User: The target is a MarR family transcriptional regulator from Flexistipes.

Target sequence: MTDENLLEKDISMTLAKVFFGMKKIFTKLWSEYDITPEQVGILTILWDEDGLSQHDIAKRSIKDAPSTARLISRLIDRGFVKCVTDRQDRRCTNVFLTEKGRKLEEPAKSIMPEYNSMIYNGISNKEKQELLGILQKMYNNIENIEVKDEENL

Starting binder: MSFDLLFKLLLLIMKLNIRLARKAGKEEHADKMEKDYEKIKNGDEGDDEDDALKEYFKEFLKVN

A model of the two together, with the target as the first chain:
């Protein structure tokens, strides 16, 4: 196995370890509330602007529509949000915070800066920007592969 | 950098690796990886995700 092949495998495994580690720390800091990073991500969007459509939520969160729908369904089941449906369509059109979902914003104000400080300790804003650019390039490359595969099916 | 971007990138990489395993004829390995991938993708369930990630990469290393 060449050094180049080992580097690419190391990057893939390190990315997973970073994601998993971030999720584990997040879960520990939010343990009183039994909520996931993905769910807090949706709530953060709604804390900024309540009553958004599922489409608008997906756009702001860089999530596809099926993933967004599943997360919203889970948030509804846990009582953090409620869905207003179009009378004609009966599908969930607009998502609103419940009182339970609204109340989470206050603890988030202290938990999220603490989480970010722990995760990015020793990492400058310039390094964060460079990392974001690299990750976005990788994302675009992989997404283009998926689009091609769907067109060939 | 948002957690959502990192998660979506991870899912895309994992899905690509499943497709590559299938193209290589490693269907049983790909099936196991896909099962773990789905647990992570739908993952509101905590400890199953930890185990699923470990099992996914254990299987990934067998193929690669």
């Amino acid at each position: 196995m060449t050094d180049e092949n080992l580097l690419e495998k190391d990057i893939s495994m390190t990315l997973a370890k970073v994601f998993f580690g971030m999720k584990k720390i997040f879960t520990k800091l939010w343990s009183e509330y039994d909520i996931t990073p993905e769910q807090v991500g949706i709530l953060t969007i709604l804390w900024d602007e309540d009553g958004l459509s599922q489409h608008d939520i997906a756009k702001r969160s860089i999530k596809d529509a099926p993933s967004t729908a599943r997360l919203i369904s889970r948030l509804i089941d846990r009582g953090f949000v409620k869905c207003v449906t179009d009378r004609q369509d009966r599908r969930c059109t607009n998502v609103f915070l419940t009182e339970k979902g609204r109340k989470l914003e206050e603890p988030a104000k202290s938990i999220m800066p603490e989480y970010n400080s722990m995760i990015y300790n020793g990492i400058s804003n310039k390094e964060k920007q460079e990392l974001l650019g690299i990750l976005q390039k990788m994302y675009n490359n992989i997404e283009n592969i998926e689009v091609k595969d769907e067109e060939n099916l | 950098m948002s957690f959502d971007l990192l998660f979506k990138l991870l899912l895309l990489i994992m899905k690509l690796n499943i497709r590559l395993a299938r193209k290589a004829g490693k269907e049983e390995h790909a099936d196991k990886m896909e099962k773990d991938y789905e647990k992570i993708k739908n993952g509101d369930e905590g400890d199953d995700e930890d185990d699923a990630l470990k099992e996914y990469f254990k299987e990934f290393l067998k193929v690669n």

Model: Every structure and outcome here comes from computational prediction, with nothing measured in a lab.

User: What does D44->E do? The binder's loop residue D44 forms a salt bridge with target R74.

Model: Predicted binding is about the same, so the starting design remains the reference. The longer E44 only grazes R74, suggesting that this bridge contributes little.

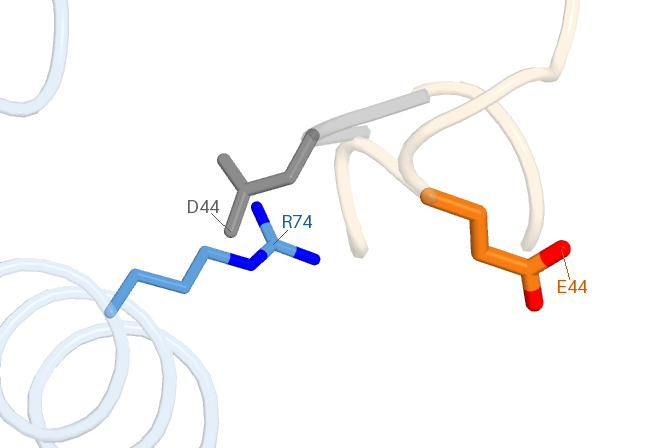
D44->E beside target R74, with the old side chain gray, the new one orange and target residues blue. In every panel, a dashed line is a polar contact in that particular model; the text goes by what most predictions agree on, which may be fewer bonds.

User: And L53->F? In the binder's third helix, L53 rests against target A16 and F20.

Model: No real change is predicted. F53 meets the same residues, so the patch seems to accept a ring without rewarding it.

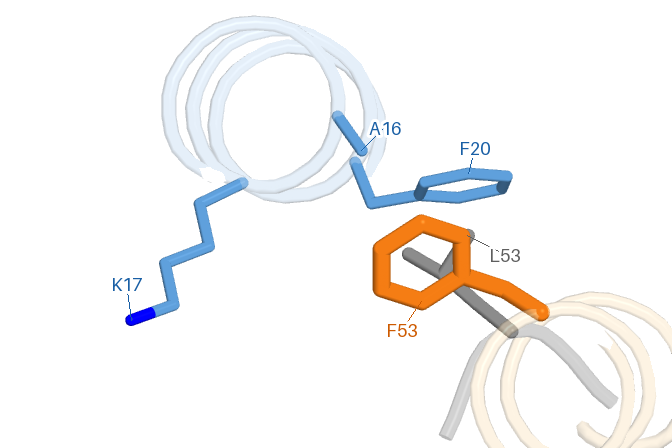
L53->F with target A16, K17 and F20.

User: What about L9->F? L9, in the first helix, nestles among target L15, L135, M138 and Y139.

Model: This mutant is predicted to bind more weakly. It has no reliable modelled placement, so its contacts are unknown, but a rigid ring may be too bulky for this hydrophobic pocket.

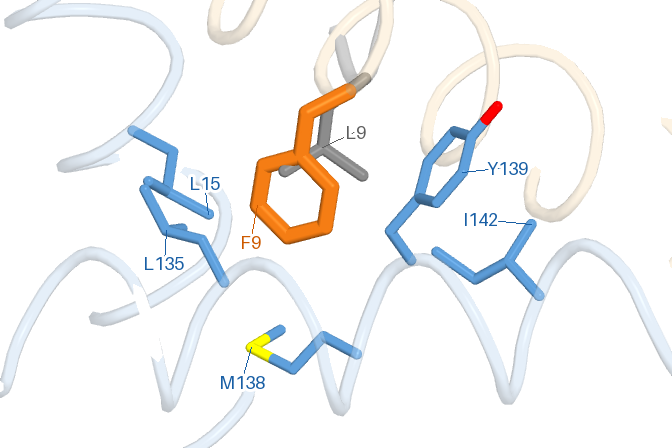
L9->F with target L15, L135, M138 and Y139.

User: How does S2->M fare? S2, at the start of the first helix, has no consistent target contact.

Model: It is predicted to bind more tightly and becomes the reference. M2 reaches target Y120 and L132, probably burying hydrophobic surface that the small, polar serine cannot cover.

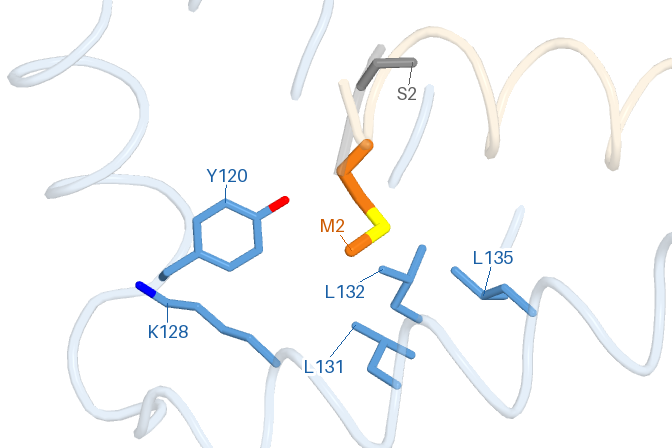
S2->M with target Y120, L132 and L135.

User: What of L9->M + K41->L + E45->I? L9 touches target L135, M138 and Y139, K41 in the second helix has no stable partner, and loop residue E45 pairs with target R70.

Model: The mutant is expected to bind more weakly. M9 keeps the pocket contacts, L41 just brushes R70, and I45 loses the salt bridge. That loss or methionine's different shape could matter, but the substitutions cannot be separated.

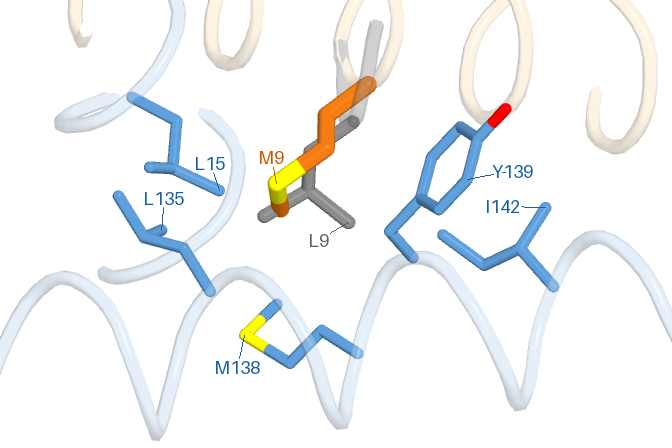
L9->M with target L135, M138 and Y139.

User: And L9->F + L53->F? L9 occupies the pocket by target M138, while L53 contacts target A16 and F20.

Model: The pair is predicted to bind more weakly, and its position on the target is uncertain. F9 is the likely cause, given how each substitution behaves alone.

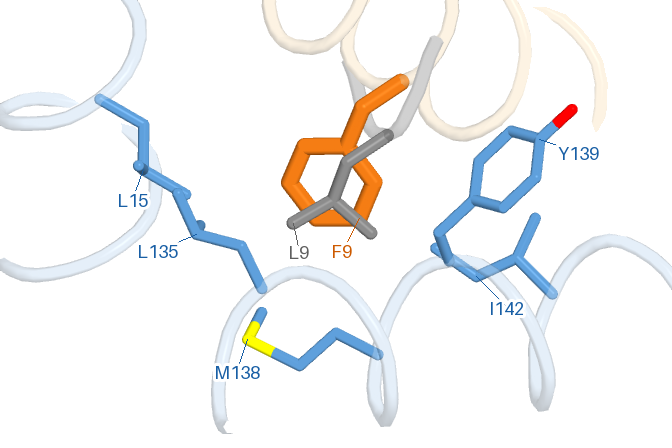
L9->F, in the double mutant, with target L15, L135, M138 and Y139.

User: What about D44->E + D50->E + L53->W? Here D44 touches target L71, D50 in the third helix pairs with target K24, and L53 meets target A16 and F20.

Model: Predicted binding holds level, and the reference stays. E44 has no lasting contact, E50 keeps K24 and adds F20, and W53 lies against F19 and F20. Extra bulk seems tolerated here, though gains and losses could cancel.

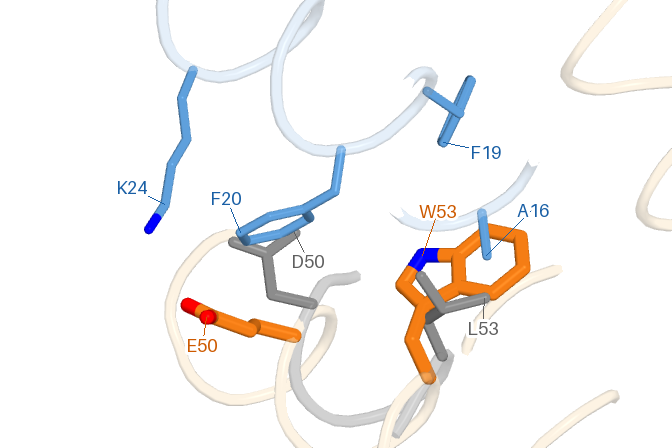
L53->W + D50->E with target A16, F19, F20 and K24.

User: How about L5->Y + L10->F in the first helix? L5 touches target L135, and L10 touches target A16 and F19.

Model: Together they are predicted to bind more weakly. Y5 adds I62, Q136 and Y139, and F10 keeps leucine's partners, but binder I40 and E49 leave target F20, and binder D50 loses target K24. One or both rings may shift the binder.

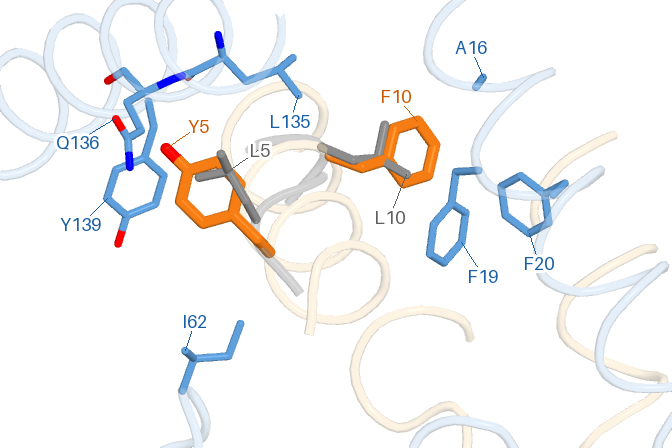
L5->Y + L10->F with target A16, F19, I62, L135, Q136 and Y139.

User: What does E34->K do? E34, in the second helix, has no regular target contact.

Model: It leaves predicted binding essentially unchanged and is not kept. K34 finds no partner either, which probably explains why reversing the charge matters little.

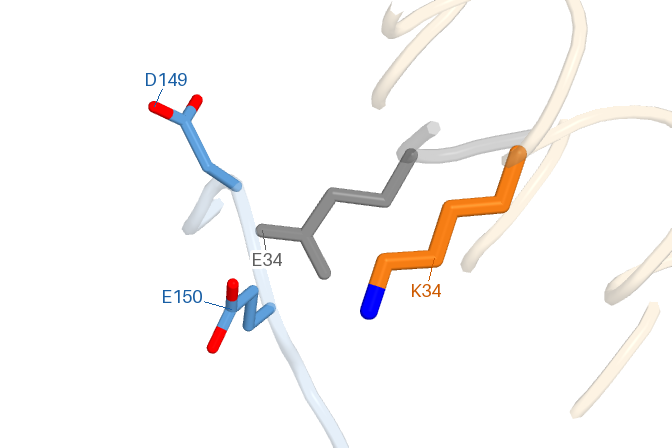
E34->K with target D149 and E150.

User: And R19->K + L53->Y? R19, in the first helix, only skims target E146 and D149, and L53 contacts target A16 and F20.

Model: This mutant is predicted to bind more tightly, and both substitutions enter the reference. K19 forms salt bridges with E146 and D149, while Y53 adds K17. Better charge pairing or tyrosine's polar tip could be responsible, but neither substitution is tested alone.

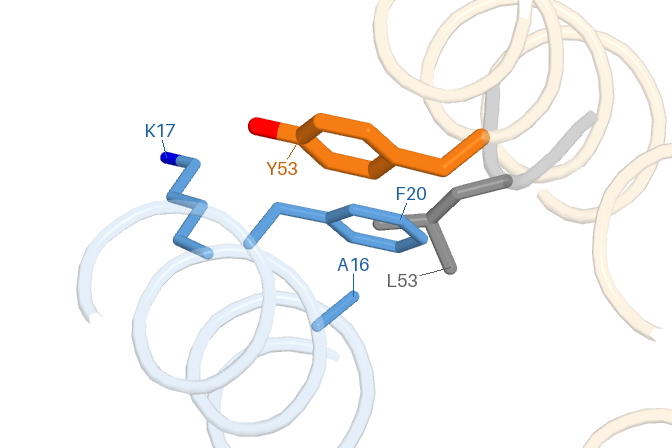
L53->Y with target A16, K17 and F20.

User: What about E49->R? E49, in the third helix, lies against target F20 and forms a salt bridge with target K23.

Model: The prediction is that it binds more weakly. R49 gives up both contacts and pairs with target E38, but also sits near target R70, where like charges probably repel.

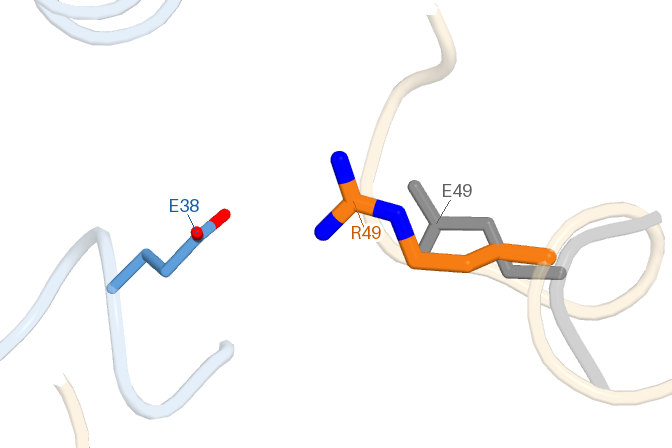
E49->R with target E38.

User: And E49->Q, replacing that same partner of target F20 and K23?

Model: Predicted binding is comparable, so E49 stays. Q49 retains F20 and hydrogen-bonds to K23, suggesting that a polar partner suffices without a negative charge.

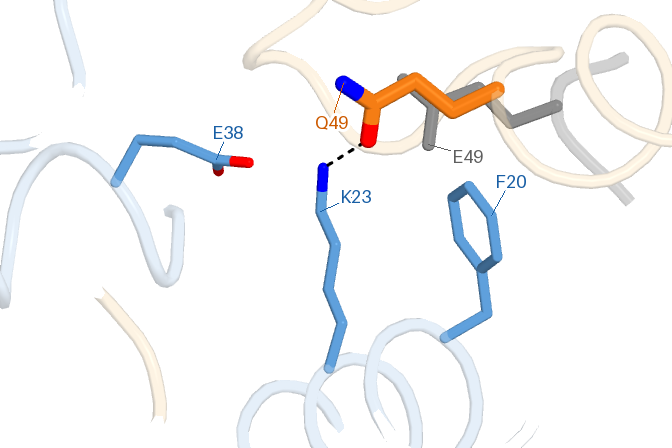
E49->Q with target F20, K23 and E38.

User: What does D44->E do in the current reference, where D44 bridges to target R74?

Model: It makes no appreciable difference to predicted binding and is set aside. E44 again makes only faint contact with R74, so the bridge looks dispensable.

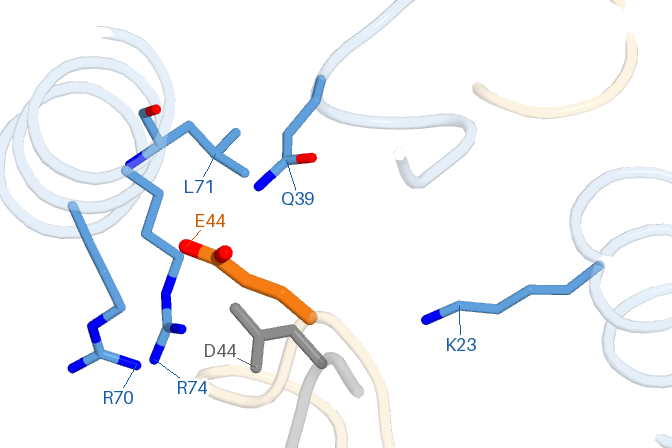
D44->E with target R70, L71 and R74.

User: How does K8->L fare? K8, in the first helix, leans on target Y139 and hydrogen-bonds to it and to the backbone of target I62.

Model: Binding is expected to stay similar, and K8 remains. L8 touches both I62 and Y139, so hydrophobic contact may offset the lost hydrogen bonds.

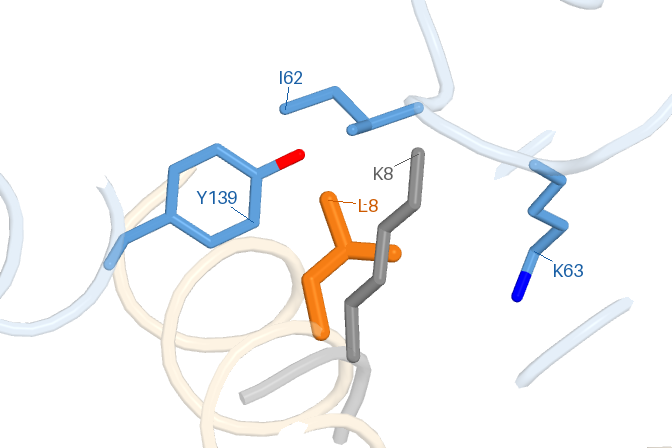
K8->L with target I62, K63 and Y139.

User: What of L5->F + D44->E + D50->E? L5 touches target L135 and Y139, while D44 and D50 pair with target R74 and K24, respectively.

Model: The combination is predicted to bind more tightly and becomes the reference. F5 adds Q136, E44 holds R74, and E50 keeps K24 while gaining F20. Since D44->E alone is neutral, wider packing by F5 or E50 is a plausible reason, though neither is isolated.

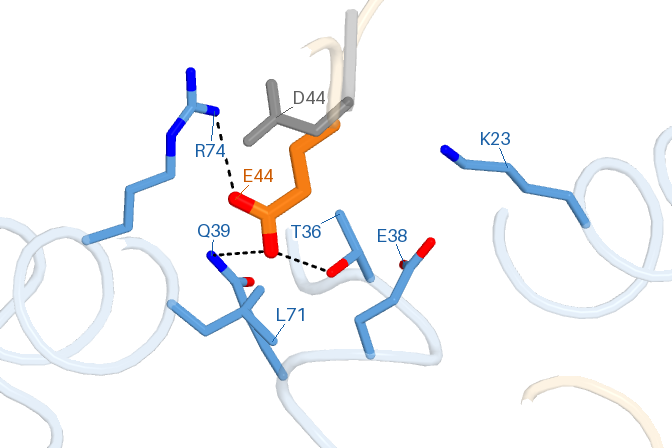
D44->E, in the triple mutant, with target K23, E38, L71 and R74.

User: And F3->L? F3, in the first helix, contacts target F19, M22, K23, P37 and E38.

Model: This mutant is predicted to bind more tightly and takes over as the reference. L3 keeps F19, M22 and K23, trading P37 and E38 for F26. Binder M1 now reaches target F26 and G41, and binder M2 reaches target M22, so the smaller side chain may let the helix tip settle closer.

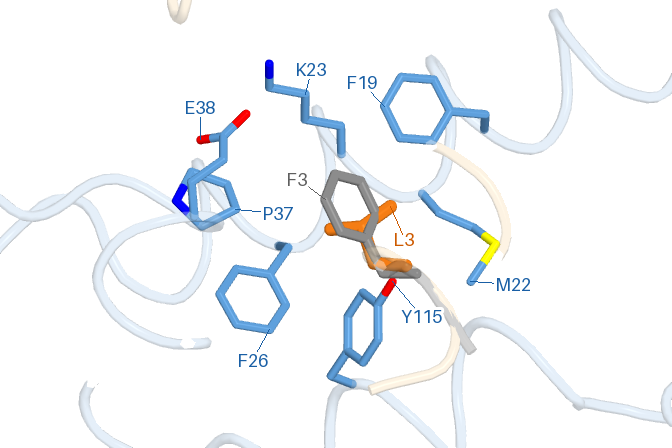
F3->L with target F19, M22, K23, F26, P37 and E38.

User: Which design comes out best, and what does this target want?

Model: The best carries S2->M + F3->L + L5->F + R19->K + D44->E + D50->E + L53->Y. It has a confidently modelled interface and is predicted to bind far more tightly than the start.

Final binder: MMLDFLFKLLLLIMKLNIKLARKAGKEEHADKMEKDYEKIKNGEEGDDEEDAYKEYFKEFLKVN

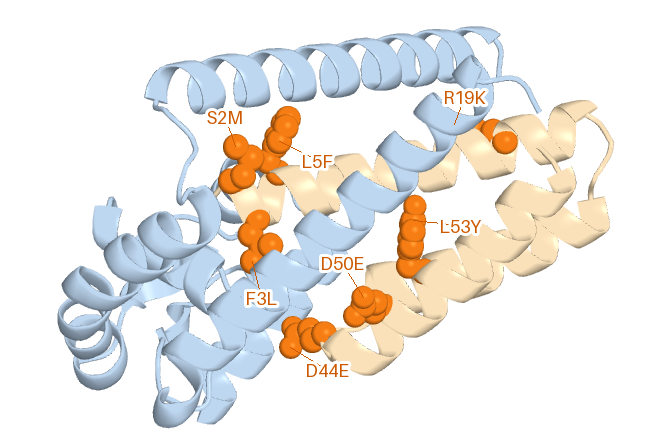
The final complex, with the target pale blue, the binder pale orange and the changed side chains as orange spheres.

The predictions favor a hydrophobic face on the binder's first helix. Methionine at 2 and leucine at 3, near target M22, have the clearest support, and leucine suits 9, in the pocket of target L15, L135, M138 and Y139. Binder F5, L6, L10, L12, I13 and L16 complete this face, though F5 is tested only in combination and most of the others are never varied.

On the third helix, position 53 accepts leucine or an aromatic ring against target F20, with tyrosine favored alongside K19, which faces target D149. Acidic or neutral polar side chains suit 49, by target K23, and an acid at 50 pairs with target K24. The substitutions tried at 8, 34 and 44 matter little alone.

The predictions argue against phenylalanine at 9 and arginine at 49, and against the combinations L5->Y + L10->F and L9->M + K41->L + E45->I.